The binder covers a mostly helical surface on the phosphopantetheine attachment site of Prochlorococcus sp. MIT 1306, where hydrophobic side chains lie among aspartates and glutamates. All structures and binding effects here are computed, not measured.

Target sequence: MEVPLSSNQQTSNIDGLSIGYNDFRSWLLKYVDDVWGLPDGFDMDNGDICFEEIGLDSLEAHMMASLIEDDFNITFDPGILLEHSTLNKLASHFTK

Starting 73-residue minibinder: PNRWAAFLSKLSADKRRVVIALFKRAGISEEEVDEALEEYAELTGFDIDASDEEEIAEFLAALLRFVRRKKKQ

Co-folded model of the target and the binder:
Amino acid sequence: MEVPLSSNQQTSNIDGLSIGYNDFRSWLLKYVDDVWGLPDGFDMDNGDICFEEIGLDSLEAHMMASLIEDDFNITFDPGILLEHSTLNKLASHFTK
Amino acid sequence: PNRWAAFLSKLSADKRRVVIALFKRAGISEEEVDEALEEYAELTGFDIDASDEEEIAEFLAALLRFVRRKKKQ
């Protein structure tokens, strides 16, 4: 398939995520773990992260949005992180 | 002592830690980002002292993207 992130195409350069819910959620969990750290004993299969509880604010929302746009070649408004207040909700929003 | 360190010193300690973690996560060394900061700030005319928080955030996101794309080449 496509090399980089299983981008669609070739590709048709469609604006939209090319990966499924679990893969995008895993990317998000690694991001949170790298930047803030996940709690001890976090349930990697079903756990959730509240962005407000970890302290995500405007600066971090802009940076995270830009990285998502770059990694997945999509348009991503930082305000979406404030509207979809948890990691699992965000992943569901973009992959359904 | 470099431009990146001086830039980071203008952020709050909490924001500085997050920004450092993000660039480290991206595999970008301090020297790589320092060189890119000088180049990119000149290209865009960015002035951190004249910028508000949202402008700084947009600049940092663009800088990170700029460096990552150069490394992919």
């Amino acid at each position: 398939m496509e090399v980089p992130l299983s981008s669609n195409q070739q590709t048709s350069n469609i604006d939209g995520l090319s990966i499924g819910y679990n893969d995008f959620r895993s990317w998000l969990l690694k991001y949170v773990d790298d930047v803030w750290g996940l709690p001890d004993g976090f349930d990697m299969d079903n756990g959730d992260i509240c962005f407000e509880e970890i302290g995500l604010d405007s600066l971090e929302a802009h940076m995270m949005a830009s990285l998502i746009e770059d990694d997945f070649n999509i348009t991503f408004d930082p305000g979406i992180l404030l509207e979809h207040s948890t990691l699992n909700k965000l992943a569901s929003h973009f992959t359904k | 002592p470099n431009r990146w360190a001086a830039f980071l010193s203008k952020l709050s300690a909490d924001k500085r830690r997050v920004v450092i973690a993000l660039f480290k996560r991206a595999g970008i060394s301090e020297e790589e980002v320092d060189e890119a900061l000088e180049e990119y700030a000149e290209l865009t005319g960015f002035d951190i002292d004249a910028s508000d928080e949202e402008e700084i955030a947009e600049f940092l996101a663009a800088l990170l993207r700029f460096v990552r794309r150069k490394k992919k080449q």

The binder faces the target with helices 2 and 4. Each mutant is made from, and compared with, the incumbent, the best design so far.

## Mutant 1

Binder Ala21 grazes target Asp34 and Val35, while binder Arg65 forms a salt bridge with target Asp70. What do A21S and R65K do to target engagement?

Predicted engagement hardly changes, so the starting design stays. Ser21 remains peripheral, and Lys65 shifts to target Ser66 and Glu69, apparently trading one acidic partner for another.

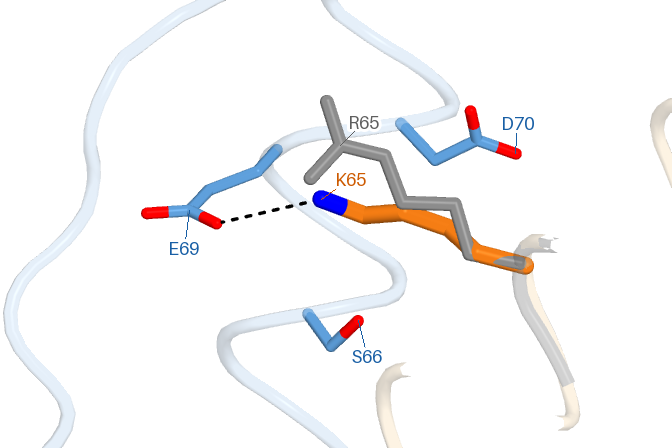
R65K near target Ser66, Glu69 and Asp70, with the old side chain gray, the new orange and the target's residues blue. Throughout, dashed lines are the polar contacts of just the one model drawn; the text goes by what most predictions agree on, which may be fewer bonds.

## Mutant 2

Binder Ala57 rests on target Leu59 and His62; binder Arg68 touches target Leu67 and pairs with Asp70 and Asp71. Do A57K and R68K hurt binding?

No, modelled binding is essentially unchanged, and neither is kept. Lys68 retains only the Asp71 salt bridge, but Lys57 gains one to target Asp57, which may compensate.

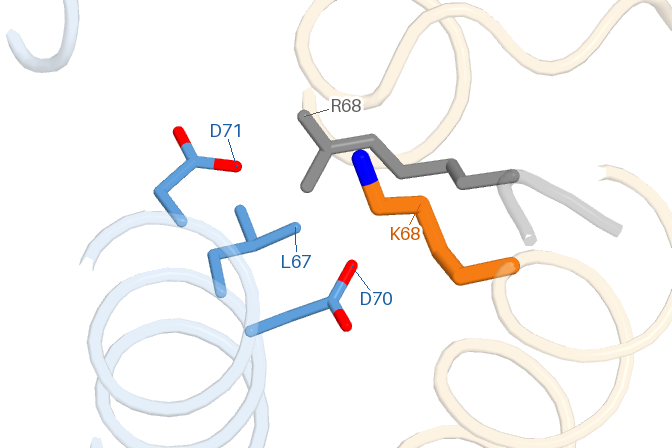
R68K beside target Leu67, Asp70 and Asp71.

## Mutant 3

On binder helix 2, Leu22 contacts target Tyr31, Val35 and Met63, and Arg25 meets target Tyr31 and Asp34. Would binding be better or worse after L22P and R25K?

Neither: it is predicted to be similar, and the incumbent stays. Pro22 keeps only Met63, while Lys25 adds target Trp27 and Leu67, though near the like-charged Lys30. The added packing may offset what proline loses.

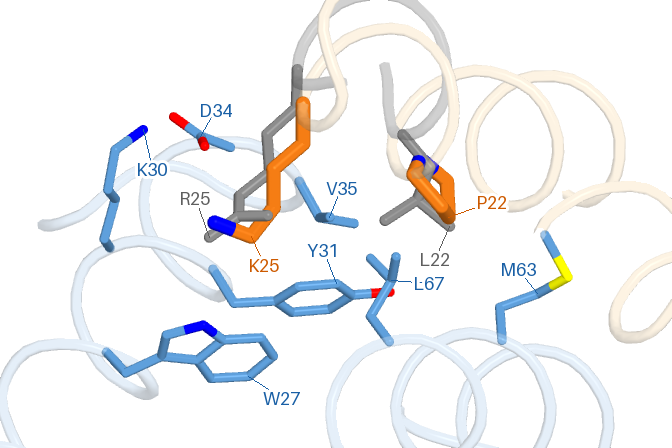
L22P and R25K among target Trp27, Tyr31, Asp34, Val35, Met63 and Leu67.

## Mutant 4

Binder Lys15 pairs with target Asp57 and Glu60, and binder Glu58 brushes target His62. Is K15L with E58L an upgrade?

No, it is a predicted downgrade and is dropped. The model cannot place this mutant reliably, but leucine at 15 cannot form salt bridges and plausibly suits that acidic patch poorly.

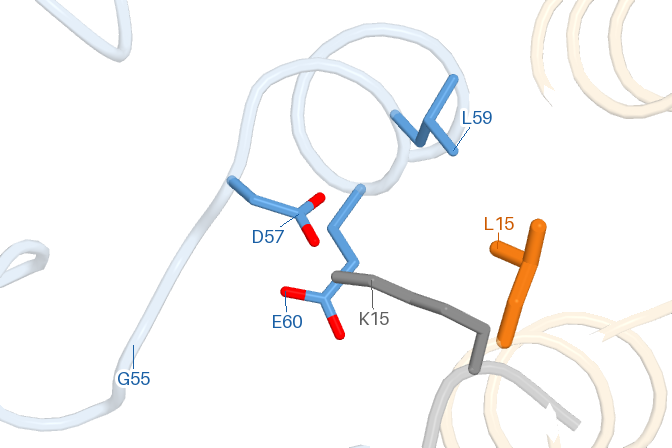
K15L near target Asp57, Leu59 and Glu60.

## Mutant 5

Binder Ala57 sits against target Leu59 and His62, and binder Arg69 pairs with target Asp70. How should A57L and R69G affect engagement?

Weaker engagement is predicted, with no dependable pose, so both are discarded. Glycine removes a charge and may loosen helix 4. Bulk at 57 is a less convincing cause, since mutant 2 accommodates lysine.

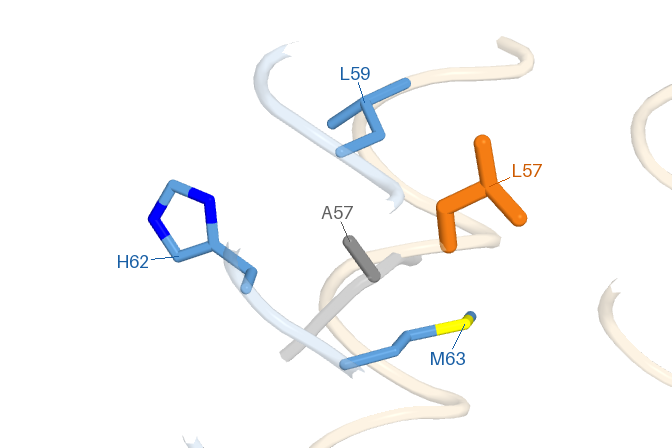
A57L beside target Leu59, His62 and Met63.

## Mutant 6

Binder Leu60 lies on target Met63, and binder Arg69 bridges to target Asp70. Do L60D and R69K hurt binding?

Yes, computed binding suffers, and the incumbent stands. The bound arrangement is uncertain. Because R69K preserves charge, the likelier culprit is aspartate, which is costly to bury against methionine on an already negative surface.

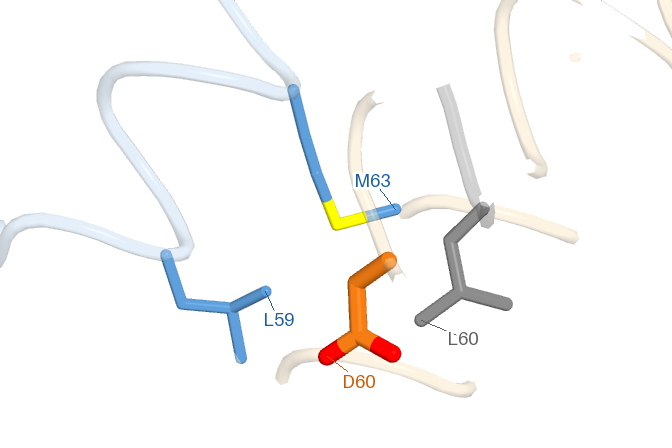
L60D near target Leu59 and Met63.

## Mutant 7

Binder Lys15 pairs with target Asp57 and Glu60, as binder Arg65 does with target Asp70. Would the binder hold its target more or less tightly after K15S and R65K?

Binding is expected to be similar, so neither mutation advances. Ser15 hydrogen-bonds to Asp57, and Lys65 pairs with target Glu69. A polar contact at 15 can apparently stand in for the salt bridges.

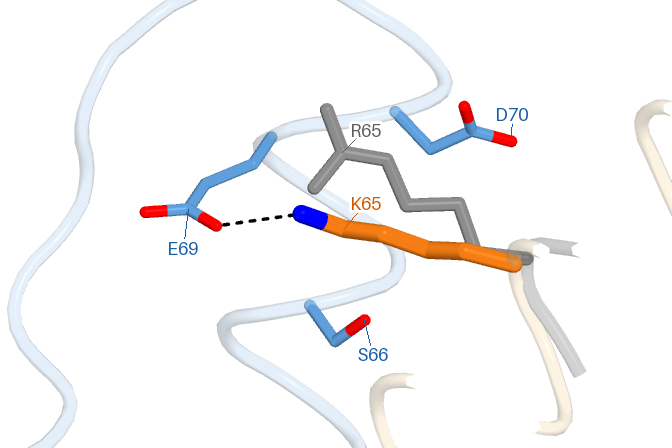
R65K with target Ser66, Glu69 and Asp70.

## Mutant 8

Binder Ala61 lightly touches target His62, Met63 and Ser66, while binder Arg65 reaches target Asp70. Does A61W with R65Y improve on the incumbent?

No, predicted binding falls, and the pair is rejected. No trustworthy pose emerges, but tryptophan may crowd the facing target helix, and tyrosine gives up a salt bridge.

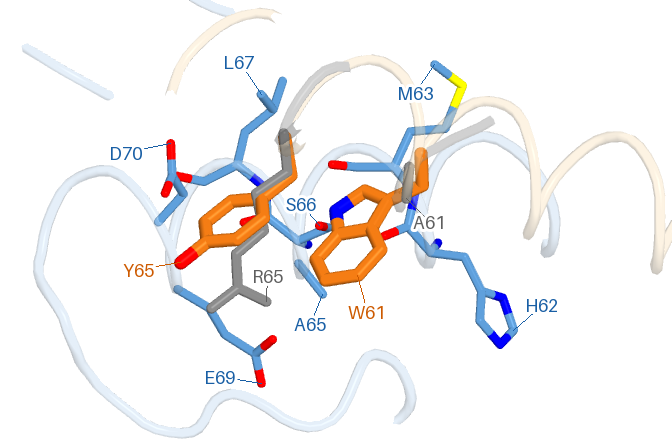
A61W and R65Y laid onto the incumbent's pose, near target His62, Met63, Ser66 and Asp70.

## Mutant 9

Binder Glu54 leans on target His62, which binder Glu58 only skims. What consequence do E54T and E58T have for engagement?

The prediction shows essentially none, and the incumbent remains. Thr54 just reaches target Ser58, and Thr58 skims His62, suggesting that neither glutamate contributes much.

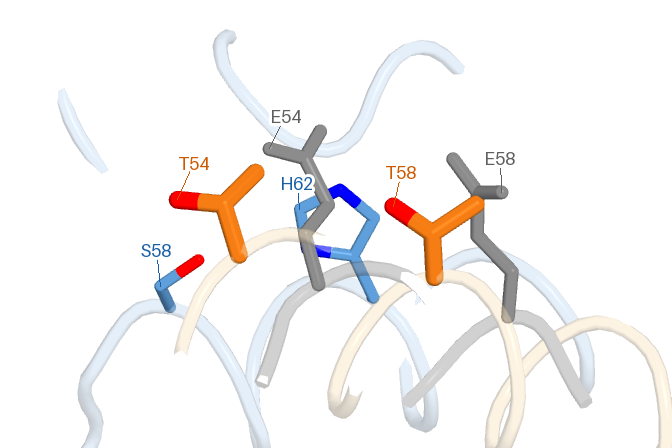
E54T and E58T beside target Ser58 and His62.

## Mutant 10

Binder Lys15 contacts target Asp57, Leu59 and Glu60, and binder Leu60 covers target Met63. Do K15I and L60G harm binding?

Yes, modelled binding weakens, and both are dropped. The binder's placement is unresolved; losing a polar contact at 15, hydrophobic packing at 60, or both could be responsible.

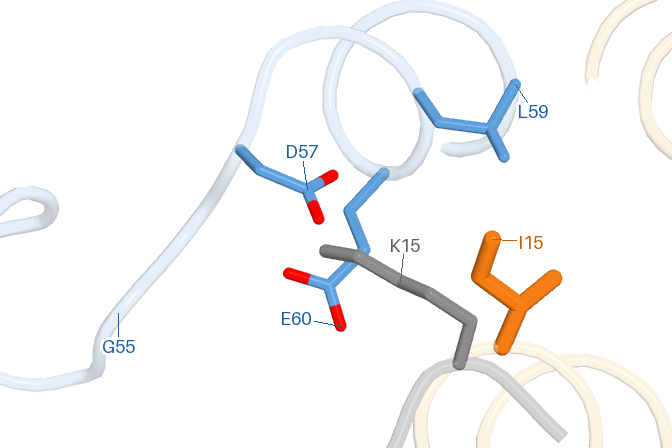
K15I near target Asp57, Leu59 and Glu60.

## Mutant 11

Binder Ala21 scarcely reaches target Asp34 and Val35, while binder Leu22 meets target Tyr31, Val35 and Met63. Would binding be better or worse after A21R and L22I?

Far better, the prediction says, and this mutant becomes the incumbent. Arg21 lies against Val35 and hydrogen-bonds to its backbone. Ile22 keeps Val35 and Met63, and binder Leu64 now also reaches Met63. Arginine's long, hydrogen-donating side chain may anchor helix 2, although the two mutations' contributions cannot be separated.

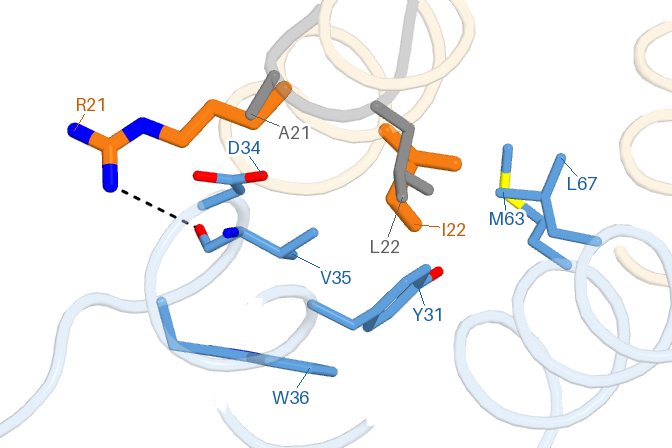
A21R and L22I among target Tyr31, Asp34, Val35 and Met63.

## Mutant 12

In this incumbent, binder Arg65 pairs with target Glu69, and binder Glu58 still grazes target His62. Is E58I with R65K an upgrade?

Yes, predicted binding improves, and both carry forward. Ile58 packs against His62, Lys65 keeps Glu69 while adding target Ser66, and binder Ala26 meets target Leu67. Exchanging a negative charge for packing plausibly suits this acidic target. R65K appears in two earlier ties, which points toward Ile58 without isolating it.

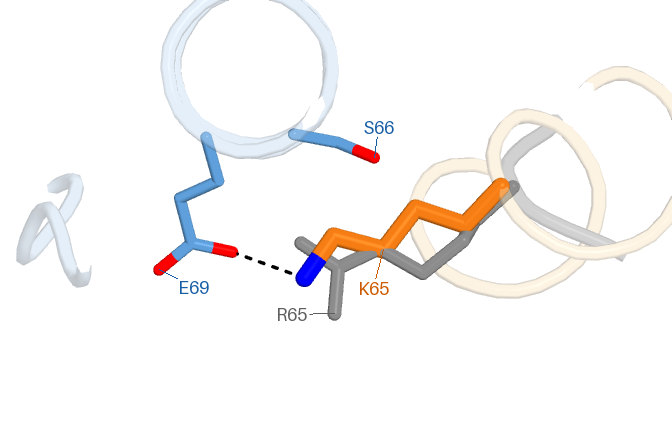
R65K beside target Ser66 and Glu69.

## Mutant 13

Binder Val18 touches target Glu60, and binder Ala57 touches target Leu59 and His62. What happens to engagement with V18R and A57G?

Computed engagement stays about level, so neither is adopted. Arg18 pairs with Glu60, contacts target Val35 and Trp36, and hydrogen-bonds to the target's Gly55 backbone. Reduced packing at Gly57 and contacts lost elsewhere may cancel these gains.

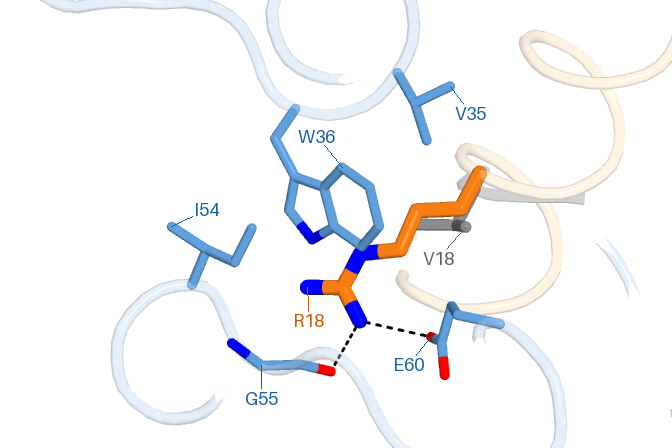
V18R among target Val35, Trp36, Gly55 and Glu60.

## Mutant 14

Binder Ile22 sits on target Val35 and Met63, and binder Arg69 pairs with target Asp70. Do I22P and R69L hurt binding?

Yes, predicted binding is far worse, with no reliable pose, and the incumbent holds. Leucine forfeits a salt bridge, and proline can distort a helix. Mutant 3 tolerates Pro22, however, so any proline penalty seems to depend on its neighbors.

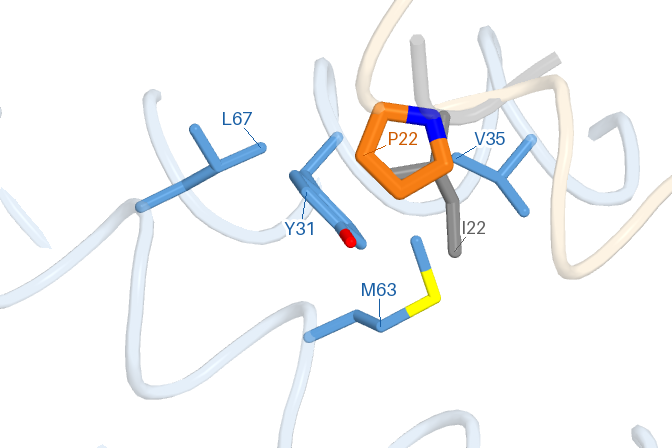
I22P laid onto the incumbent's pose, near target Tyr31, Val35, Met63 and Leu67.

## Mutant 15

Binder Arg25 touches target Tyr31 and pairs with Asp34; binder Glu54 hydrogen-bonds to target Ser58 and His62. Would R25F and E54D strengthen or weaken binding?

Neither is expected, and the incumbent stays. Phe25 spreads over target Trp27, Lys30, Tyr31, Asp34 and Leu67, while Asp54 hardly reaches Ser58. Broader packing may balance the lost polar bonds.

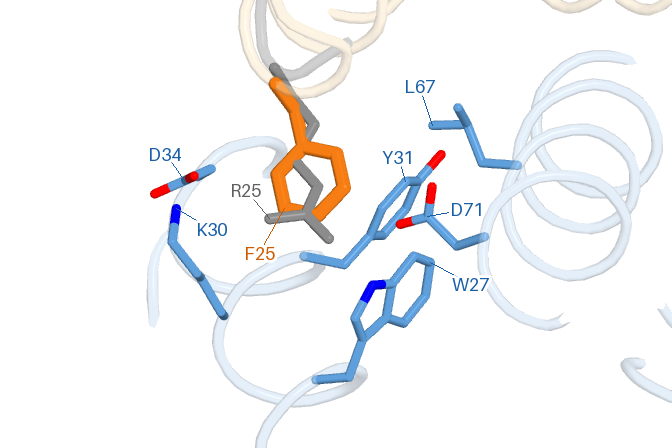
R25F among target Trp27, Lys30, Tyr31, Asp34 and Leu67.

## Mutant 16

Binder Leu60 contacts target Met63, and binder Arg68 bridges target Asp70 and Asp71. Is L60I with R68K an upgrade?

No, it is a large predicted downgrade and is discarded. Ile60 touches target Leu59 and Met63, but Lys68 loses both salt bridges, and binder Phe23 and Ala26 lose their packing. Since mutant 2 tolerates Lys68 with one bridge intact, the branched isoleucine may share the blame by shifting the fit.

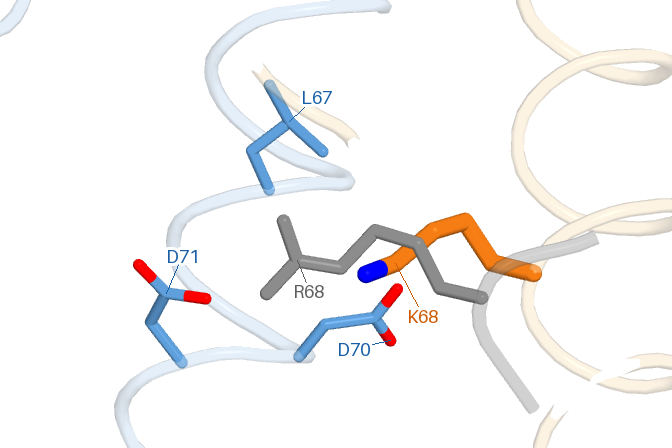
R68K near target Leu67, Asp70 and Asp71.

## What the target wants

The best design overall is mutant 12, carrying A21R, L22I, E58I and R65K, and it is predicted to bind far better than the start.

Final sequence: PNRWAAFLSKLSADKRRVVIRIFKRAGISEEEVDEALEEYAELTGFDIDASDEEEIAIFLAALLKFVRRKKKQ

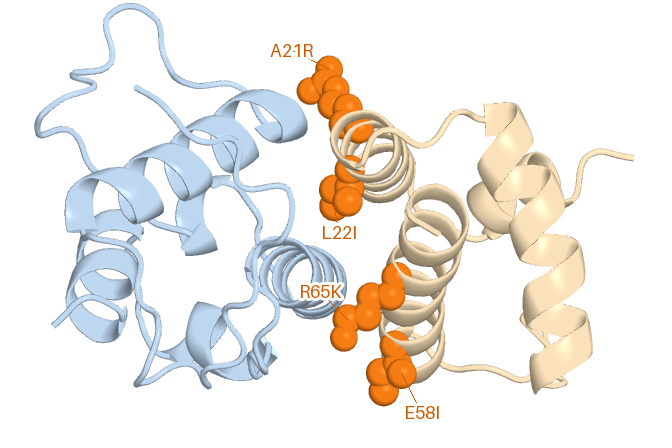
The final complex, with the target pale blue, the binder pale orange and side chains changed from the start as orange spheres.

The predictions favor a hydrophobic center, with binder Ile22, Leu60 and Leu64 gathered around target Met63. Beside it, they favor Arg21 reaching the target's Val35 backbone and Ile58 against target His62, though each arrives with a second mutation. At the acidic rim they favor positive residues: binder Lys65 for target Glu69, Arg68 for Asp70 and Asp71, and Arg69 for Asp70. Binder position 15 appears to need a polar side chain, whereas 18, 25 and 54 are more permissive.

The predictions disfavor every mutant that replaces binder Leu60 or Arg69, makes position 15 hydrophobic, or puts aromatics at 61 and 65. Each of these warnings rests on paired mutations, so the cost of any single change remains an inference.